The starting design is a 90-residue helical minibinder that lies against ribosomal protein L14E/L6E/L27E, mainly through its fourth helix.

The target sequence, which may be one domain of the protein: MEITTGTIVKSLAGHDKEEVFFILREEGEYVYLVDGKYRTLDKPKKKNRKHVETVSCEAGSPGEKIREGQRVTDEEIARFIKCFKKQKK

The starting binder: GLRRALRRIARLSGERARLHRELQRLLERYRPELAEEILRIAAREARPVFRILRIAEENIGANNPILRRIYWEADDIDEELVDIVYEIEQ

Backbone model:
């Protein structure tokens, strides 16, 4: 079973195609995405799950903190995504 | 010079948008099955705004609240267009 909060997805459609995001939460057919820079925690992007592809199943420190009820920062999320991109390249 | 040229481009873009709406109304009347093509054209017209926003960010700063609001609104609109096009293609 995929862990959704804290996983990283890639956009499959839209102007943001191929960009990666951190899943903040799920709601029905939709996921709420943040990137720590343009779509921050206070303004997550709502996107249909059909238009994303999971590219990391492992929730890192930011995802674990959210599940434990701890607050995270946009800087932590941006760094987490940046680290992921360096690993995939 | 440059300021005058930029104002002309903005005005011509508005005139183009008006003509696109008129054409859309005509096509919907005669060929409503062409809605997918109309929506794809509309989506394509929306995407240059993201290039303009990047330039503005680089020159004004990413923290400008007006720029952030414009980005959120444009980004949310793009997501709605993506969903609409997907539903039509089903």
């Amino acid at each position: 079973m995929e862990i959704t909060t804290g996983t990283i997805v890639k956009s499959l459609a839209g102007h943001d195609k191929e960009e990666v995001f951190f899943i903040l939460r799920e709601e029905g057919e939709y996921v709420y995405l943040v990137d720590g820079k343009y779509r921050t925690l206070d303004k997550p992007k709502k996107k249909n799950r059909k238009h994303v592809e999971t590219v990391s199943c492992e929730a890192g420190s930011p995802g674990e903190k959210i599940r434990e009820g701890q607050r995270v920062t946009d800087e932590e999320i941006a760094r987490f995504i940046k680290c992921f991109k360096k690993q995939k390249k | 010079g440059l300021r005058r040229a930029l104002r002309r481009i903005a005005r011509l873009s508005g005139e183009r948008a008006r003509l696109h709406r008129e054409l859309q109304r005509l096509l919907e009347r005669y060929r409503p099955e062409l809605a997918e093509e109309i929506l794809r054209i509309a989506a394509r017209e929306a995407r240059p705004v993201f290039r303009i926003l990047r330039i503005a960010e680089e020159n004004i700063g990413a923290n400008n609240p007006i720029l952030r609001r414009i980005y959120w609104e444009a980004d949310d609109i793009d997501e709605e267009l993506v969903d609409i096009v997907y539903e039509i293609e089903q």

Along that helix, binder Tyr71 and Trp72 meet the target loop carrying Tyr38 and Arg39. Binder Asp75, Asp76 and Glu79 face a basic patch of target Arg39, Lys45 and Lys47, while binder Val82, Asp83 and Tyr86 gather around target His51. Binder Arg47, Phe50 and Asp78 surround target His15. All structures and changes in binding described here come from computation, and none was measured.

## Round 1

What does Glu57Lys + Val82Lys do to the starting design?

The pair is predicted to be harmful. Glu57, on helix 3, hydrogen-bonds to target Tyr38, and Val82 rests against target Ala13 and His51. With the lysines, the binder cannot be placed reliably. Added positive charge may suit this basic surface poorly, and the start remains the working design.

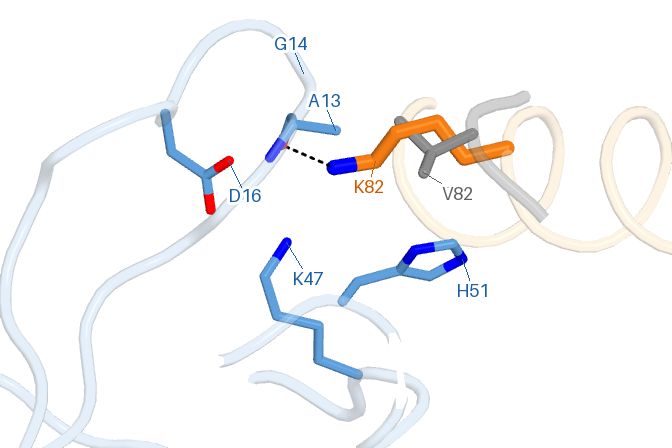
Val82Lys is shown with target Ala13, Lys47 and His51, with the old side chain gray, the new one orange and target residues blue. Each close-up shows one of several predicted models, with close polar atoms joined by dashes; a bond that most other predictions lack is treated as absent in the text.

## Round 2

How does Arg68Leu + Asp78Leu + Glu79Lys fare?

It is predicted to be very harmful, leaving no dependable binding arrangement. Beforehand, Arg68 engages target Thr40 and Asp42, Asp78 hydrogen-bonds to the backbone of target His15, and Glu79 forms salt bridges with target Lys45 and Lys47. Leucine side chains cannot make such polar contacts, and a lysine facing lysines would probably be repelled.

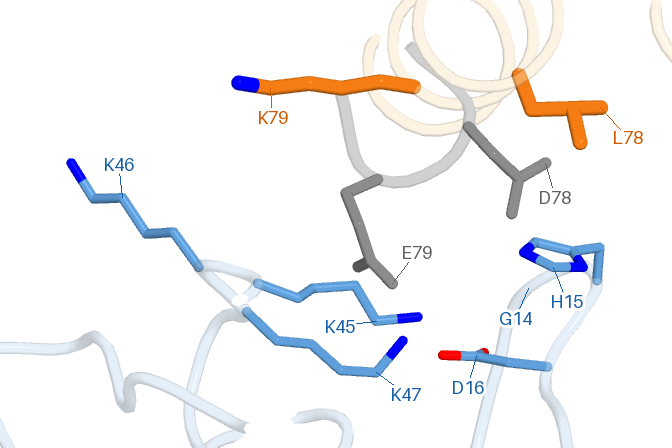
Glu79Lys and Asp78Leu, with the variant laid onto the earlier design's pose, appear with target His15, Lys45 and Lys47.

## Round 3

What follows from Tyr71Arg + Asp75His?

These mutations are predicted to be strongly deleterious. Tyr71 lies against target Tyr38 and Arg39, while Asp75 hydrogen-bonds to target His15 and pairs with target Arg39 and Lys45. The variant's position is uncertain, but removing an acid and adding a base here plausibly spoils the charge match.

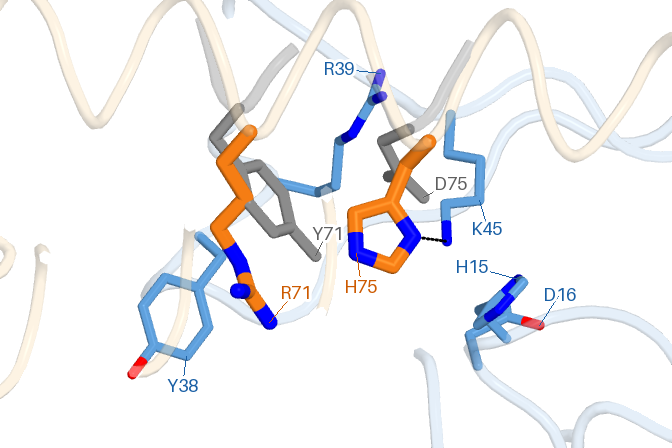
Asp75His and Tyr71Arg are drawn with target His15, Tyr38, Arg39 and Lys45.

## Round 4

What is the effect of Asp75Asn + Asp78Val?

The effect is predicted to be very harmful, and no trustworthy complex emerges. Asparagine keeps the shape of Asp75 but lacks the charge for its salt bridges to target Arg39 and Lys45. Valine cannot reproduce the hydrogen bond from Asp78 to the backbone of target His15. Either loss could be responsible.

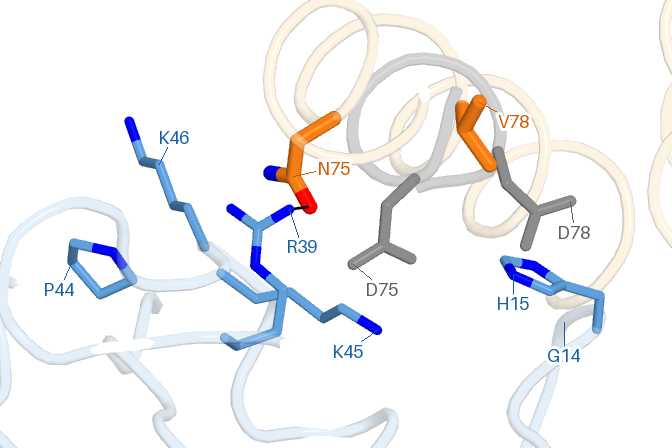
Asp75Asn and Asp78Val appear with target Gly14, His15, Arg39 and Lys45.

## Round 5

How does the design respond to Tyr30Glu + Ile38Val + Pro48Gly?

This combination is predicted to be helpful, and it becomes the working design. The positions lie on binder helices 1, 2 and 3 respectively, and none touches the target consistently before or after. Their contacts do not explain the gain.

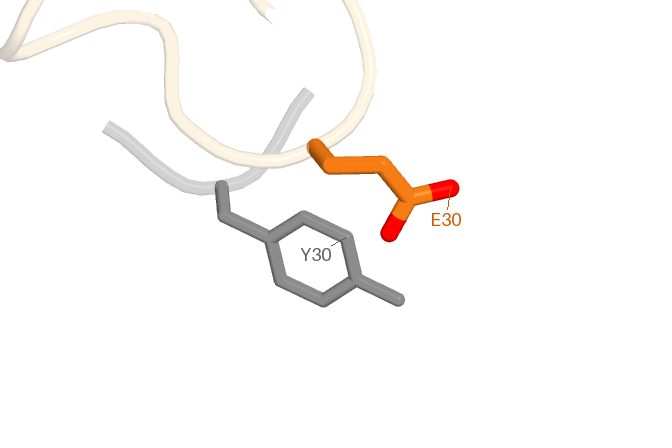
The binder's Tyr30Glu is shown, with no target residue near enough to draw.

## Round 6

What happens with Arg47Gln + Glu57Arg?

Together they are predicted to be strongly deleterious. Arg47, in a binder loop, leans on target Gly14 and His15, and glutamine gives up that contact. In the working design, Glu57 pairs with target Lys37 as well as bonding to target Tyr38. Arginine stays against Tyr38 but pairs with target Glu19 instead, and binder Arg68 loses its bond to target Thr40. A new salt bridge need not make up for the contacts surrendered.

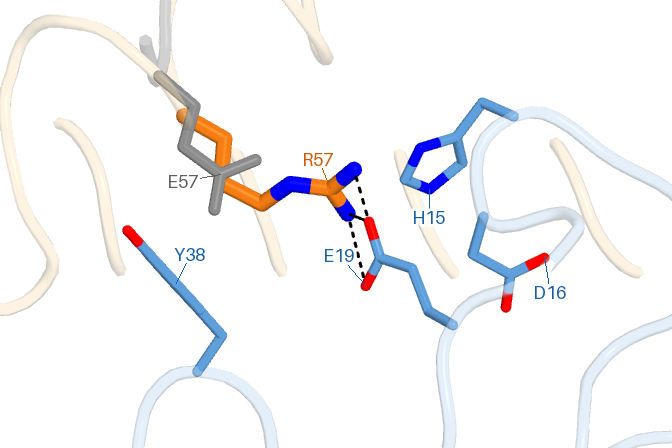
Glu57Arg, with the old binder laid onto the new pose, is shown with target His15, Glu19 and Tyr38.

## Round 7

Where does Phe50His + Tyr71His + Trp72Ile lead?

It is predicted to be very harmful, and the binder finds no clear placement. Phe50 and Tyr71 had covered target His15, with Tyr71 also against target Tyr38 and Arg39. Trp72 had lain along target Arg39 and Lys43 and bonded to the backbone of target Tyr38. Smaller or more polar side chains may cover these loops less well, though no single mutation can be blamed.

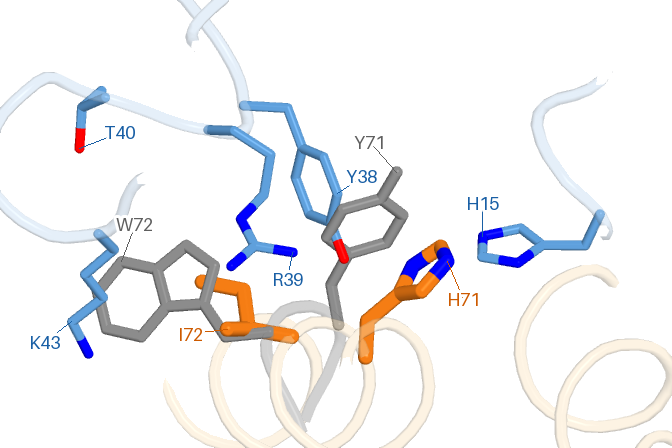
Trp72Ile and Tyr71His are drawn with target His15, Tyr38, Arg39 and Lys43.

## Round 8

What comes of Trp72Glu + Glu79Asp?

The pair is predicted to be neutral, and the working design stays as it is. Glu72 still lies along target Arg39 and Lys43, although the tryptophan's hydrogen bond to the target backbone disappears. Asp79 keeps the salt bridges to target Lys45 and Lys47, while binder Glu57 loses its bridge to target Lys37. An acid at 72 may be tolerated because its target neighbours are basic.

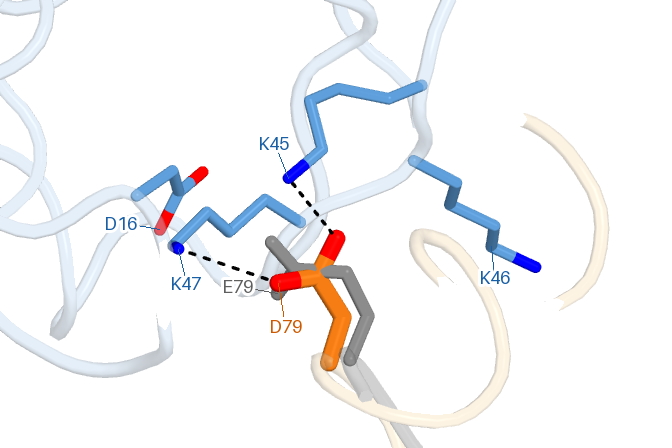
Glu79Asp appears with target Asp16, Lys45 and Lys47.

## Round 9

How does Leu39Ala + Ala46Pro compare with the working design?

It is predicted to be highly beneficial and is carried forward. Neither binder position, 39 on helix 2 or 46 in the following loop, has a lasting target contact before or after. Binder Arg68 even loses its bond to target Thr40, and binder Asp75 its packing against target His15. Proline might stiffen the loop beside binder Arg47, but the contacts do not account for the result.

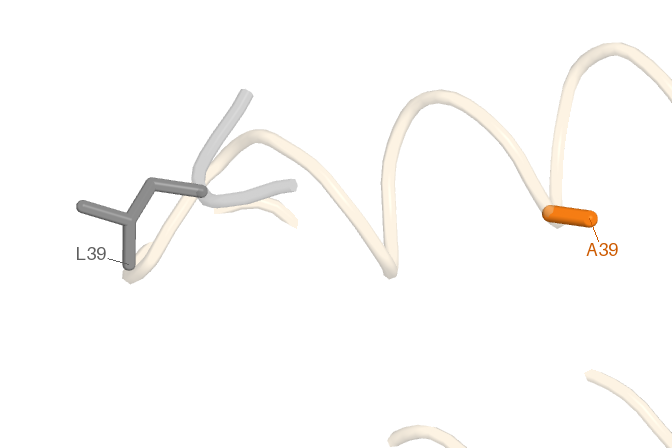
Leu39Ala is shown with the old binder laid onto the new pose and no target residue close enough to draw.

## Round 10

What does Asp75Ile + Glu79Tyr + Tyr86Ser do?

The set is predicted to be very harmful, with no reliable docking. It removes acids that pair with target Arg39, Lys45 and Lys47, along with the ring resting on target Lys50 and His51. As in round 4, uncharged replacements seem a poor match for the basic patch.

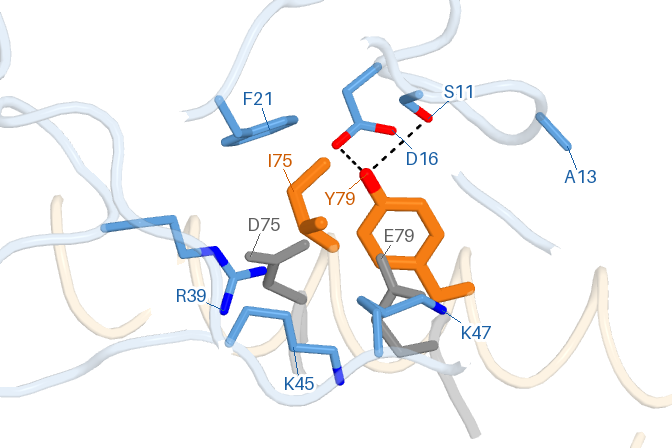
Glu79Tyr and Asp75Ile are drawn with target Asp16, Arg39, Lys45 and Lys47.

## Round 11

What results from His20Gln + Glu79Asp?

This pair is predicted to be helpful, and both mutations join the working design. Binder position 20, on helix 1, has no persistent target contact with either residue. The shorter Asp79 keeps the salt bridges to target Lys45 and Lys47 and remains near the like charge of target Asp16. These unchanged contacts leave the gain unexplained, and Glu79Asp, also part of the neutral pair in round 8, cannot be credited alone.

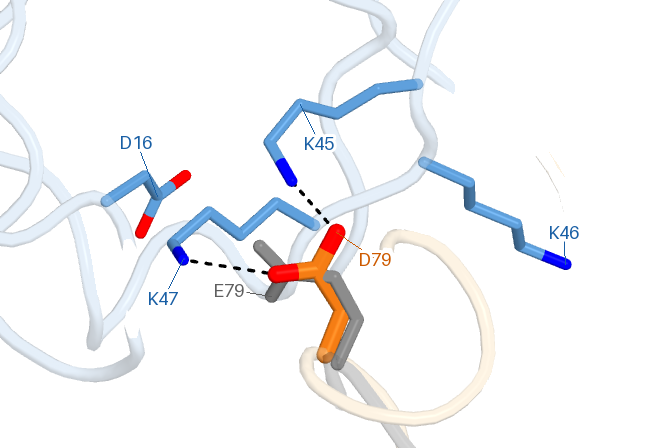
Glu79Asp is shown with target Asp16, Lys45, Lys46 and Lys47.

## Round 12

How does Asp78Asn + Tyr86Leu turn out?

The change is predicted to be strongly deleterious. Asn78 still touches target His15 but no longer bonds to its backbone, and Leu86 reaches target His51 but not Lys50. Binder Arg47, Asp79 and Val82 also lose packing contacts. The hydrogen bond from Asp78 may be worth more than relief from the nearby negative charge of target Asp16.

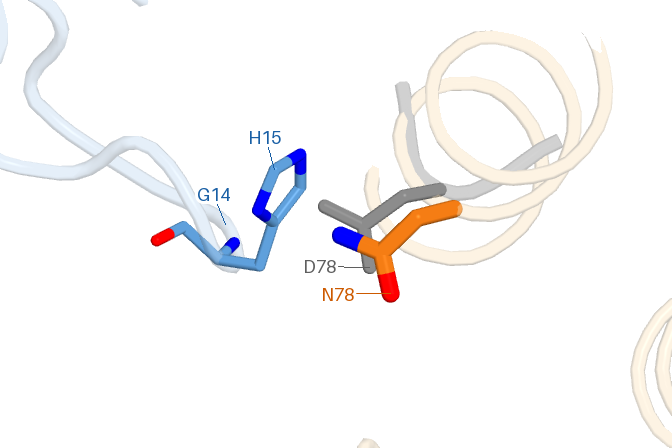
Asp78Asn appears with target Gly14 and His15.

## Round 13

What is the outcome of Phe50Tyr + Tyr86Phe?

The exchange is predicted to be harmful. Both rings keep their partners, target His15 for position 50 and target Lys50 and His51 for position 86. Elsewhere, binder Asp78 loses its bond to the target backbone, and binder Arg47 and Asp79 no longer press against target Gly14 and Lys47 respectively. Adding one hydroxyl and removing another may subtly alter how the binder sits.

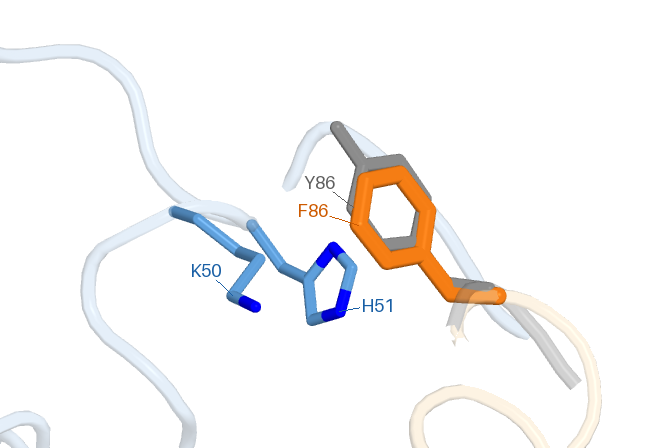
Tyr86Phe is drawn with target Lys50 and His51.

## Round 14

How does the design take Arg68Gln + Tyr71Gly + Tyr86Ser?

These mutations are predicted to be deleterious. Gln68 drops the bond to target Thr40, which Arg68 has regained in the working design. Gly71 offers a backbone hydrogen bond to target Tyr38 in place of broad ring contact, and Ser86 hydrogen-bonds to target Lys50 and His51 instead of lying against them. Binder Trp72 and Asp83 gain contacts, but binder Glu57 leaves target Tyr38. The new polar bonds apparently fail to repay the losses.

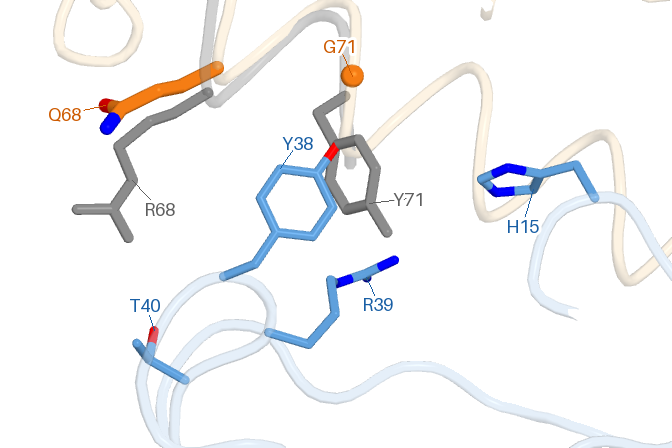
Tyr71Gly and Arg68Gln are shown with target His15, Tyr38, Arg39 and Thr40.

## Round 15

What does Glu57Arg + Asp78Lys + Tyr86Arg bring?

It is predicted to be very harmful, and the binder shifts on the target. Arg57 touches target Tyr38 without the former hydrogen bond. Lys78 leaves target His15 and sits near the like charge of target Lys45, while Arg86 moves from target Lys50 and His51 to Leu12. Charge repulsion may contribute to the displacement.

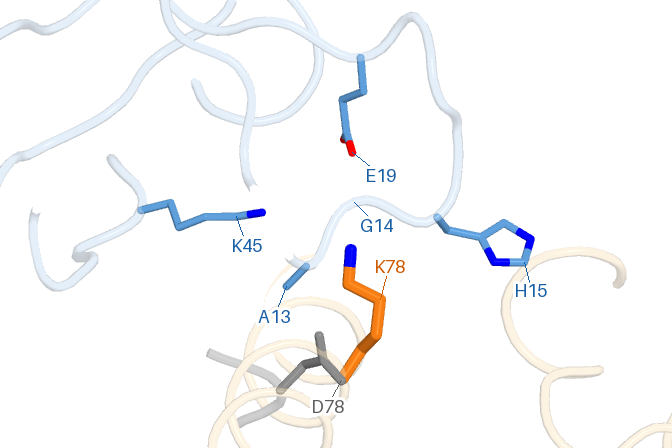
Asp78Lys appears with target Gly14, His15, Glu19 and Lys45.

## Round 16

How does Phe50Leu + Asp79Glu + Tyr86Ala perform?

The combination is predicted to be strongly deleterious. Leu50 still meets target His15, and Glu79 keeps the bridges to target Lys45 and Lys47, but Ala86 loses hold of target Lys50 and His51. Binder Tyr71, Val82 and Asp83 also lose contacts with target His15, Ala13 and His51 respectively. The missing ring at 86 is a plausible cause, though it is not tested alone.

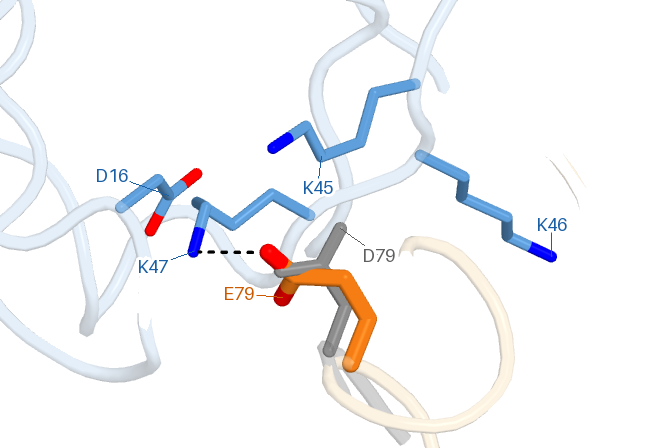
Asp79Glu is drawn with target Asp16, Lys45 and Lys47.

## The resulting design

The best design overall is the working design from round 11, carrying His20Gln + Tyr30Glu + Ile38Val + Leu39Ala + Ala46Pro + Pro48Gly + Glu79Asp. Together these are predicted to be highly beneficial relative to the start. The interface is modelled with confidence and now includes a salt bridge from binder Glu87 to target Lys50.

Its sequence: GLRRALRRIARLSGERARLQRELQRLLERERPELAEEVARIAAREPRGVFRILRIAEENIGANNPILRRIYWEADDIDDELVDIVYEIEQ

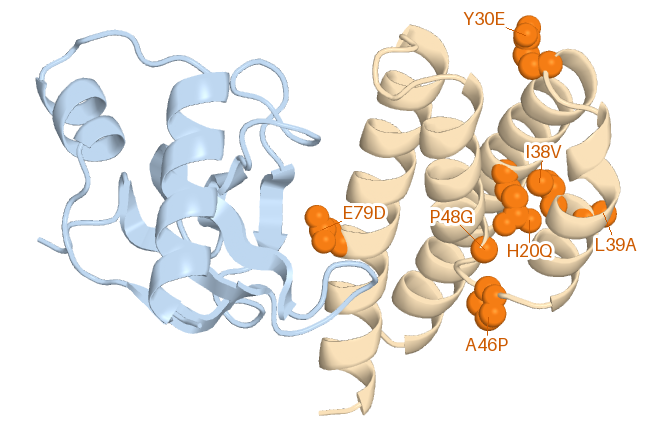
The whole final complex shows the target in pale blue and the binder in pale orange, with side chains that differ from the start as orange spheres.

## What this target wants

The predictions favor an acidic face on binder helix 4. Asp75, Asp76 and an acid at 79 meet target Arg39, Lys45 and Lys47, while binder Asp78 bonds to the backbone of target His15. On helix 3, binder Glu57 supplies a hydrogen bond to target Tyr38.

Around these acids, the predictions favor large side chains that cover the target's loops: binder Arg47 and Phe50 on target His15, binder Tyr71 across target His15, Tyr38 and Arg39, and binder Tyr86 on target Lys50 and His51. Binder position 72 appears to accept glutamate as well as tryptophan. Because every round combines mutations, these preferences for single positions are inferences.

The predictions disfavor adding positive charge to the binding face, neutralizing Asp75 or Asp78, and shrinking the rings at 50, 71 and 86. Every predicted gain preserves the interface chemistry and includes changes at positions without lasting target contact.